The target was a bacterial four helix bundle protein with the sequence: MKEKLKKRTQTFAIDCGYLCSRFPATREYDAYCRQLIRCAASVGANYRAACRAKSDADFLNKLKIVEEEADESMYFLEILLIISQKEHQEIKRLLQEANELLSIIVASINTVRKRIKDKK

The starting binder was a nanobody, numbered sequentially rather than by an antibody scheme: QVQLQESGGGLVQAGGSLRLSCAASGTIVSRNTMGWYRQAPGKEREFVATIRIAGYTYYADSVKGRFTISRDNAKNTVYLQMNSLKPEDTAVYYCAVSSGPGIGRAENYPYWGQGTQVTVSS

Here is the predicted structure of the unmutated complex.
Amino acid sequence: MKEKLKKRTQTFAIDCGYLCSRFPATREYDAYCRQLIRCAASVGANYRAACRAKSDADFLNKLKIVEEEADESMYFLEILLIISQKEHQEIKRLLQEANELLSIIVASINTVRKRIKDKK
Amino acid sequence: QVQLQESGGGLVQAGGSLRLSCAASGTIVSRNTMGWYRQAPGKEREFVATIRIAGYTYYADSVKGRFTISRDNAKNTVYLQMNSLKPEDTAVYYCAVSSGPGIGRAENYPYWGQGTQVTVSS
């Protein structure tokens, strides 16, 4: 599971970069695409950091960062979907992928919270 | 100046339905993440539902399949349709808006309404 998700989050970031390369270099696209590329790459980077956690508490905190970056990635994809006149099919595909990644991370957070609670 | 005004609360028998409304001003509901939260006496405010700017929705497990969040962009209003109500749904319901990312976490919502009371009798 961890190795598959590392690859999946990396692919997500790469695909967001490819999407952004198809938009014009206008003021708003530059701003939104820069933010999307940053947070999409951060999903995988922080997930890999979470996989190196030294405790359940550390793991939980790092997963919360992954959750935030995945949520933010969806936010910028949603903006691009609203303002763009093209690439809607790819934006919707990446939105669905980000939603699935977010759901996996939320489920992991809930599992870790329960494990921490049960150890007390 | 963001303002949110909830309405539609009241007393209803278990199994019944209510539709809550959240009229917004100073913000555009279709361009922001909108959410519903609730707070029962003596308990922490808990997440109910969120609608994102592209229309994706999220629900607390306790309300999935019974509650539906929606919006009317022309009226700048968000709704919460509550079906199959249970006494456990009794709470003050709050509407909230975020200008950034936010799913289910109250800390991501800087603006809140005053709340509307929902009471479900057994």

All structures and binding changes described here were computed predictions, not laboratory measurements.

The first variant carried Ala54Arg in the binder's CDR2, where the alanine had packed against target Glu78. Adding this substitution was predicted to weaken binding, and the starting design was kept. The variant could not be placed on the target with confidence. Although arginine can pair with glutamate, its long side chain may not have fitted where a methyl group had sat.

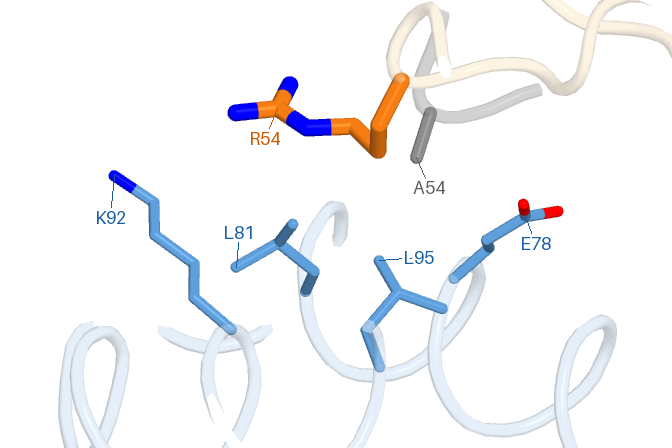
Ala54Arg near target Glu78, Leu81, Lys92 and Leu95, with the old side chain in gray, the new one in orange and target residues in blue. Each close-up shows one of several predicted models, with close polar atoms joined by dashes; a bond that most other predictions lack is treated as absent in the text.

Pro101Asn changed a CDR3 proline that rested on target Asp71, Glu72 and Tyr75. It left the binder's predicted affinity about the same and was not adopted. Asparagine still packed against Asp71 and Tyr75, though not Glu72, suggesting that a compact polar residue could do much of the proline's job.

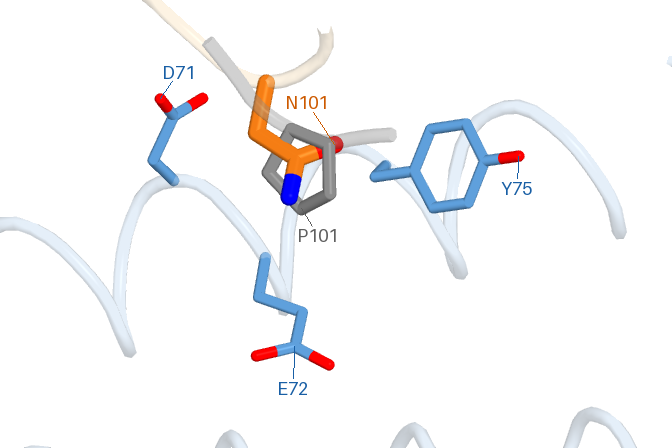
Pro101Asn with target Asp71, Glu72 and Tyr75.

Ile53Lys replaced a CDR2 isoleucine that lay against target Glu78 and Ile82. The computed change in binding was a decrease, and no reliable pose emerged. A positive charge near Glu78 may have been poor compensation for losing a branched, nonpolar partner for Ile82.

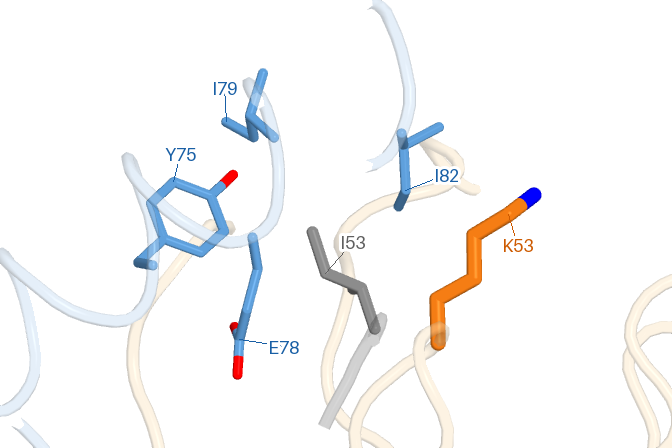
Ile53Lys laid onto the earlier design's pose, with target Tyr75, Glu78, Ile79 and Ile82.

Ala54His introduced a ring at the small CDR2 residue touching target Glu78. With it, the modelled association weakened and the binder's placement became uncertain. Arginine and histidine differ in shape and charge but are both much larger than alanine, so limited room was a plausible explanation for both results.

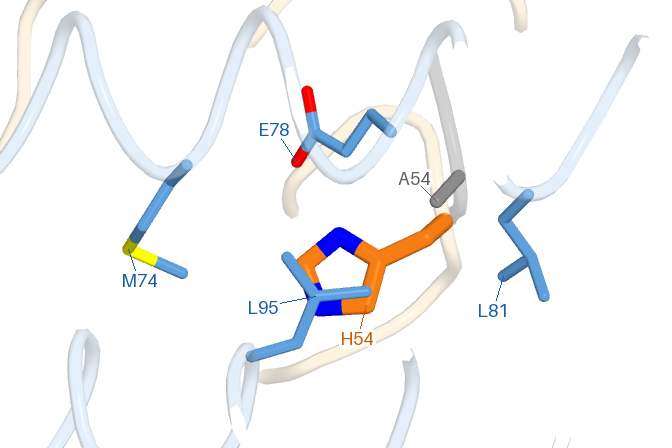
Ala54His with target Met74, Glu78, Leu81 and Leu95.

Gly102Glu added a side chain to a CDR3 glycine whose backbone hydrogen-bonded to target Asp71. Its predicted effect on binding was favorable, and this variant became the best design so far. The bond to Asp71 persisted, and the backbone of binder Ala54 gained a hydrogen bond to target Glu78. The glutamate itself made no new attractive contact, so any benefit was probably indirect, perhaps through a small adjustment in how the loops sat.

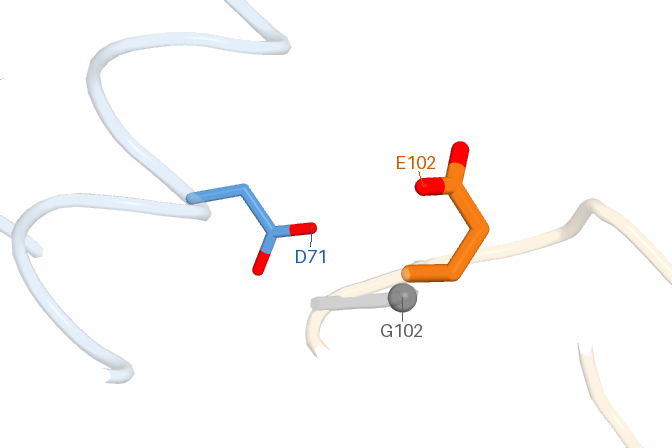
Gly102Glu with target Asp71.

On this new background, Ile103Tyr enlarged a CDR3 residue that packed against target Asp71 and Leu102. The substitution was expected to loosen binding and was set aside. Tyrosine kept the contact with Leu102 but not with Asp71. Binder Pro101 also came away from target Glu72 and Tyr75, and the bond from binder Ala54 to target Glu78 disappeared. In this setting, the larger ring appeared to unsettle the surrounding interface.

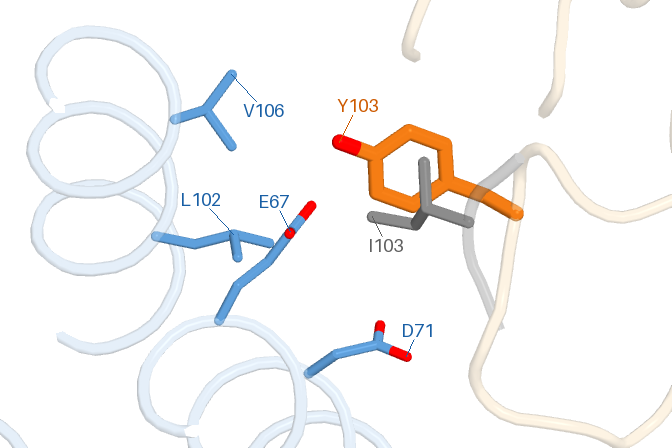
Ile103Tyr with target Glu67, Asp71, Leu102 and Val106.

Tyr58Arg replaced a CDR2 tyrosine that hydrogen-bonded to target Asn99 and packed against target Leu102. It lowered the binder's predicted affinity. Arginine only grazed target Asn99, Leu102, Ser103 and Val106. Binder Arg105 gained a contact with target Lys64, but hydrogen bonds were lost between binder Tyr56 and target Gln96 and between binder Ala54 and target Glu78. A flexible, charged side chain probably suited this uncharged patch less well than a hydroxyl-bearing ring.

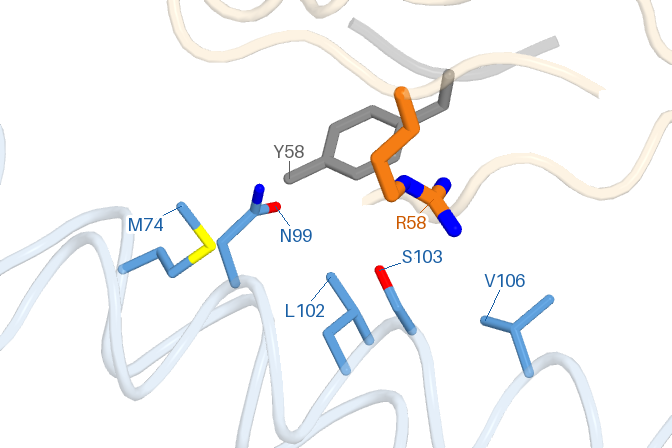
Tyr58Arg with target Met74, Asn99, Leu102, Ser103 and Val106.

Pro101Thr altered the CDR3 proline lying on target Asp71, Glu72 and Tyr75. The predicted change in binding was a large decrease, with no dependable pose. Since asparagine had been tolerated, neither polarity nor loss of the proline ring was a sufficient explanation. Threonine's branching next to the backbone may have disfavored the required loop shape.

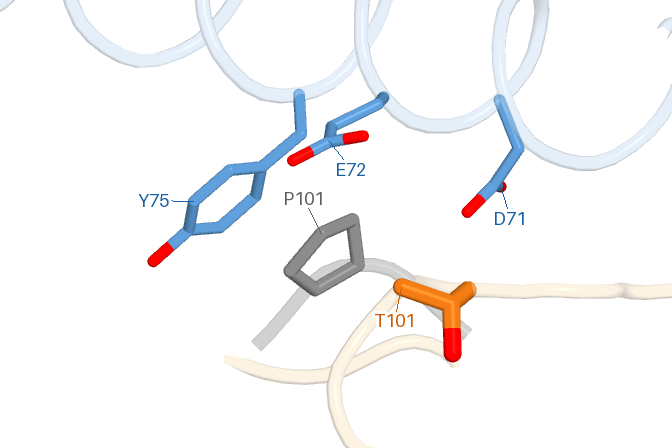
Pro101Thr with target Asp71, Glu72 and Tyr75.

Arg52Gln changed a CDR2 arginine that formed salt bridges with target Asp71 and Glu78, hydrogen-bonded to the Asp71 backbone and packed against Met74 and Glu78. When it was applied, predicted binding weakened sharply, and the complex could no longer be modelled with confidence. Glutamine can donate hydrogen bonds, but it is shorter and neutral, and it probably could not bridge the acidic residues.

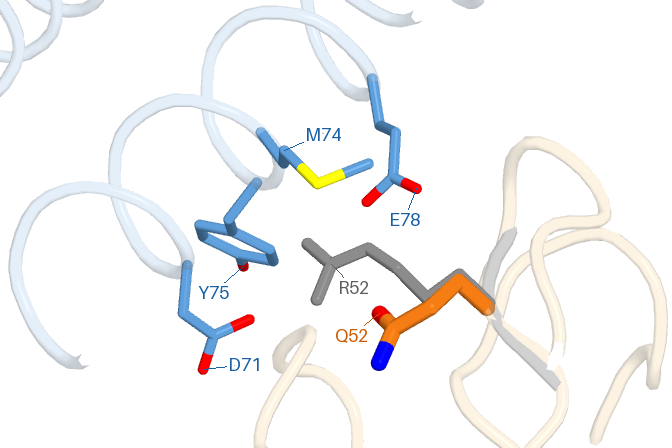
Arg52Gln laid onto the earlier design's pose, with target Asp71, Met74, Tyr75 and Glu78.

Tyr58Asn put a small amide in place of the CDR2 ring that contacted target Asn99 and Leu102. The computed effect was strongly unfavorable, and the binder had no well-defined position. Asparagine likely lacked both the reach to bond with Asn99 and the flat surface to cover Leu102, consistent with the earlier sign that hydrogen-bonding ability alone was not enough here.

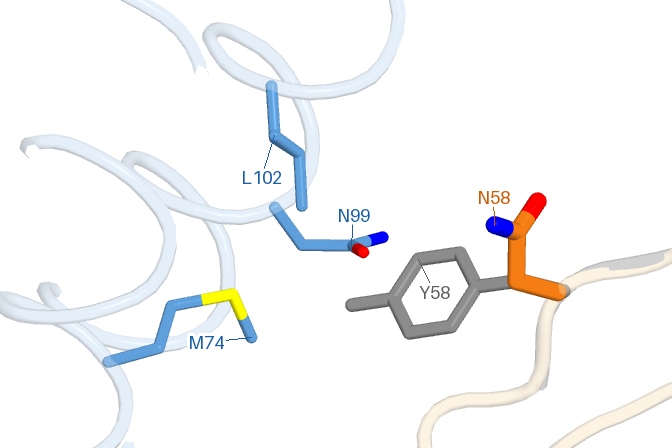
Tyr58Asn laid onto the earlier design's pose, with target Met74, Asn99 and Leu102.

Tyr56Ser/Pro101Tyr changed both CDR2 and CDR3. In the best design so far, binder Tyr56 packed against target Met74, Leu95, Gln96 and Asn99 and hydrogen-bonded to the side chain and backbone of Gln96, while binder Pro101 lay on target Asp71, Glu72 and Tyr75. Adding the pair was predicted to make binding much weaker, and no trustworthy pose was obtained. Serine may have left the broad patch under Tyr56 uncovered, or the new tyrosine may have crowded CDR3; the effects could not be separated.

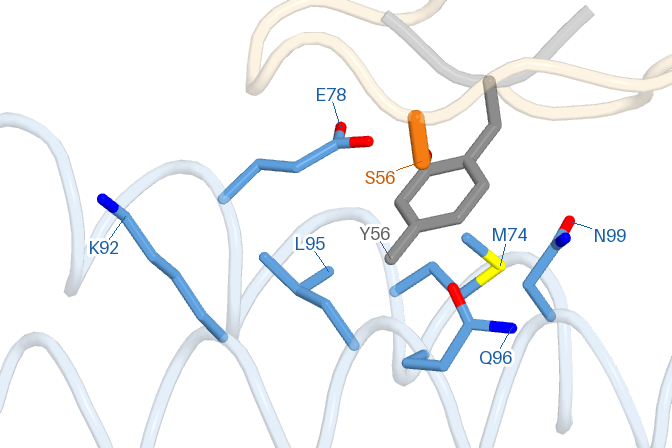
Tyr56Ser, from Tyr56Ser/Pro101Tyr, with target Met74, Glu78, Lys92, Leu95, Gln96 and Asn99.

Tyr56Leu/Pro101Leu placed leucines at the same binder positions, replacing the ring bonded to target Gln96 and the proline beside target Tyr75. The pair reduced predicted affinity, and the binder shifted on the target. Binder Leu56 touched only target Leu95, while binder Leu101 moved onto target Glu67, Glu68 and Asp71. Binder Tyr58 gained packing on target Met74 but lost its bond to Asn99. The bonds from binder Arg52 to the target's Asp71 backbone and from binder Ala54 to target Glu78 also broke. Nonpolar bulk seemed insufficient to hold the original arrangement, though neither substitution could be blamed individually.

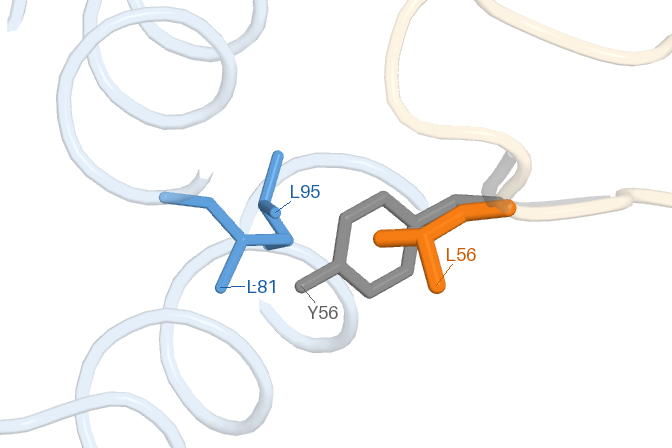
Tyr56Leu, from Tyr56Leu/Pro101Leu, with the old binder laid onto the new pose and target Leu81 and Leu95 drawn.

Ile103Tyr/Arg105Lys changed the CDR3 isoleucine that packed against target Asp71 and Leu102, together with the arginine that packed against and formed a salt bridge with target Glu68. The predicted change in binding was an increase, and the variant became the best design so far, retaining Gly102Glu. Binder Tyr103 now hydrogen-bonded to the backbone of target Glu67 and Glu68 and packed against those residues and Asp71. Binder Lys105 had no consistent target contact. Because Ile103Tyr alone had been unfavorable, the smaller lysine may have freed room for the ring near Glu68. Arg105Lys was not tested alone, so its independent contribution remained unknown.

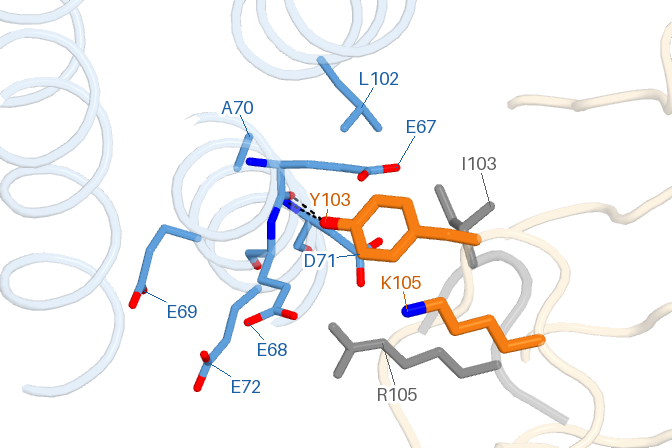
Ile103Tyr/Arg105Lys with target Glu67, Glu68, Glu69, Ala70, Asp71, Glu72 and Leu102.

Ile53Leu/Tyr103Thr altered the CDR2 isoleucine touching target Glu78 and the CDR3 tyrosine lying against target Glu67, Glu68 and Asp71. With both applied, modelled binding weakened greatly and the pose became unreliable. Threonine was probably too short to reproduce the tyrosine's contacts, but leucine's different branching could also have disturbed the fit at Glu78.

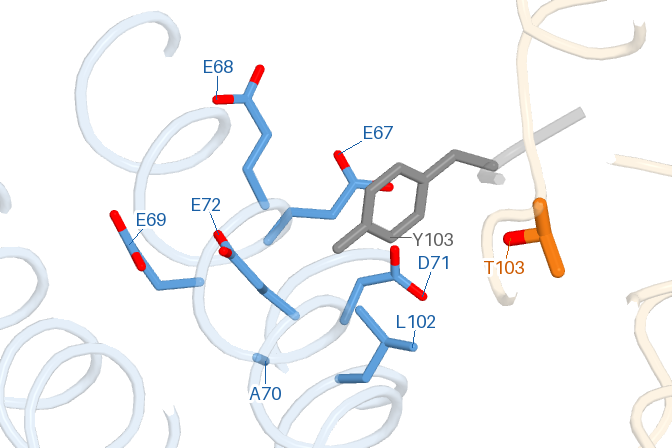
Tyr103Thr, from Ile53Leu/Tyr103Thr, laid onto the earlier design's pose with target Glu67, Glu68, Glu69, Ala70, Asp71, Glu72 and Leu102.

Arg52Ile placed a nonpolar residue at the CDR2 position that bridged target Asp71 and Glu78 and lay against Met74. Its predicted effect was strongly unfavorable, with no credible placement of the binder. Isoleucine might pack against methionine, but it cannot form salt bridges. Together with the glutamine result, this pointed to a need for arginine's charge and reach.

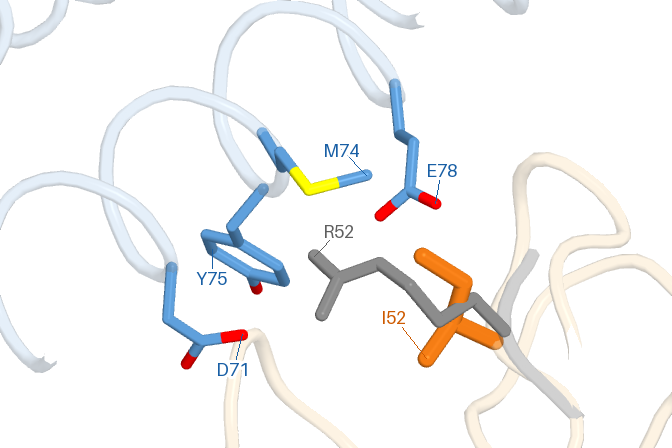
Arg52Ile laid onto the earlier design's pose, with target Asp71, Met74, Tyr75 and Glu78.

Tyr58Phe/Pro101Val removed the hydroxyl from the CDR2 tyrosine contacting target Asn99 and Leu102, and replaced the CDR3 proline, which by then only brushed target Asp71. Adding these substitutions was expected to make binding far weaker. Binder Phe58 lay on target Ser103 and Val106 instead, and binder Val101 packed against target Asp71, Glu72 and Tyr75. Binder Asp61 gained a hydrogen bond to target Asn110, but the bonds from binder Ala54 to target Glu78 and from binder Tyr56 to the target's Gln96 side chain were lost. The missing hydroxyl may have let CDR2 slip, although valine, branched like threonine, may also have strained CDR3.

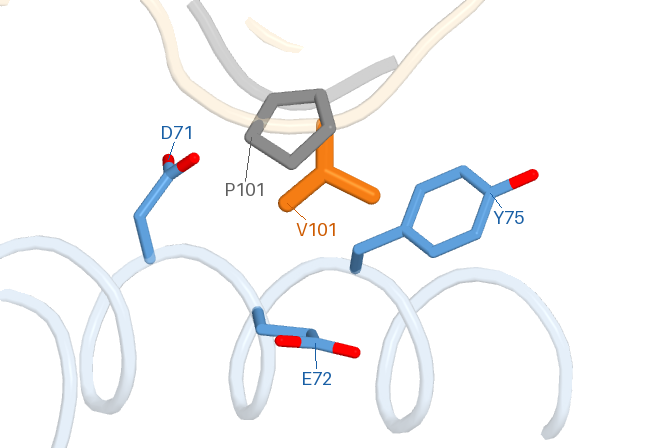
Pro101Val, from Tyr58Phe/Pro101Val, with target Asp71, Glu72 and Tyr75.

Glu102Gly restored the original CDR3 glycine. The glutamate had hydrogen-bonded to target Asp71 through its backbone while holding its own negative charge close to that residue. The reversion raised predicted affinity and became the best design so far. Glycine kept the backbone bond, and binder Tyr103 gained a hydrogen bond to target Glu67. Relief of charge repulsion was a likely contributor. Since glutamate had been favored earlier, its value apparently depended on the neighboring residues at binder positions 103 and 105.

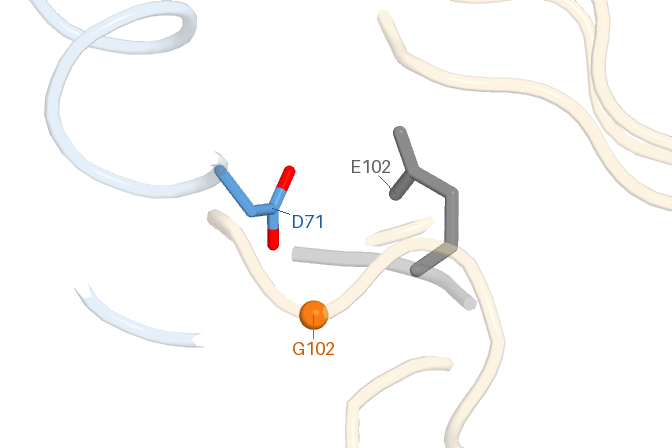
Glu102Gly with target Asp71.

Pro101Tyr/Tyr103Phe changed the CDR3 proline resting on target Glu72 and Tyr75, along with the tyrosine that hydrogen-bonded to target Glu67, bonded to Asp71 through its backbone and packed against Asp71 and Leu102. The computed change in binding was a decrease, and the pair was not kept. Binder Tyr101 retained the proline's packing and added a hydrogen bond to Glu72, but binder Phe103 touched only target Val106. Losing the contacts at position 103 probably outweighed that gain, whether the missing hydroxyl or the bulkier neighbor displaced the ring.

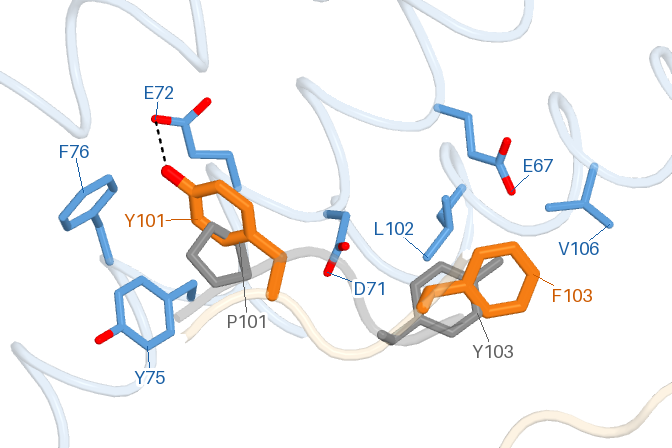
Pro101Tyr/Tyr103Phe with target Glu67, Asp71, Glu72, Tyr75, Phe76, Leu102 and Val106.

The best design overall differed from the start only by Ile103Tyr/Arg105Lys. It was predicted to bind far better than the starting nanobody, and its interface was modelled with confidence. Its sequence was: QVQLQESGGGLVQAGGSLRLSCAASGTIVSRNTMGWYRQAPGKEREFVATIRIAGYTYYADSVKGRFTISRDNAKNTVYLQMNSLKPEDTAVYYCAVSSGPGYGKAENYPYWGQGTQVTVSS

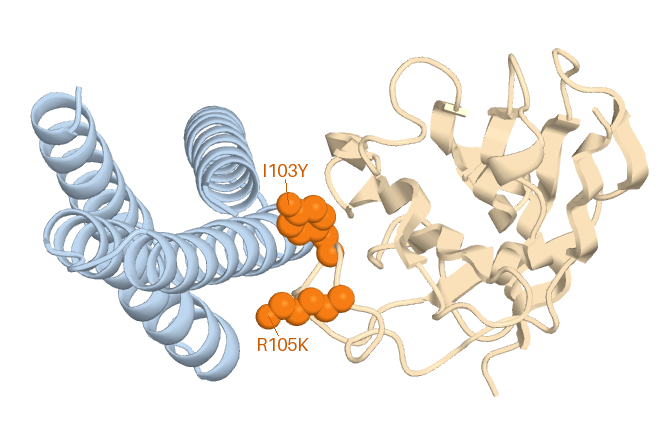
The whole final complex, with the target in pale blue, the binder in pale orange and the side chains that differ from the start as orange spheres.

Overall, the predictions favored a binder that met the target's acidic helical surface with a long, positively charged side chain and well-placed backbone hydrogen bonds. In CDR2, this meant Arg52 bridging target Asp71 and Glu78, with nonpolar Ile53 against target Glu78 and Ile82 and small Ala54 beside it, both bonding to Glu78 through their backbones. The neighboring, less charged patch favored tyrosines, which combined packing with hydrogen bonding: binder Tyr56 over target Met74, Leu95, Gln96 and Asn99, and binder Tyr58 at target Asn99 and Leu102. The evidence for Tyr56 came only from paired substitutions.

In CDR3, the predictions favored a compact residue at position 101 against target Glu72 and Tyr75, with proline retained and asparagine tolerated. They also favored Gly102 bonding to target Asp71, and Tyr103 reaching target Glu67, Asp71 and Leu102 when accompanied by Lys105, which formed a salt bridge with target Glu68 in the final model. They disfavored a neutral residue at binder position 52, lysine at 53, bulk at 54, loss of either CDR2 contact tyrosine, threonine at 101 and, once Tyr103 and Lys105 were in place, a negative charge at 102.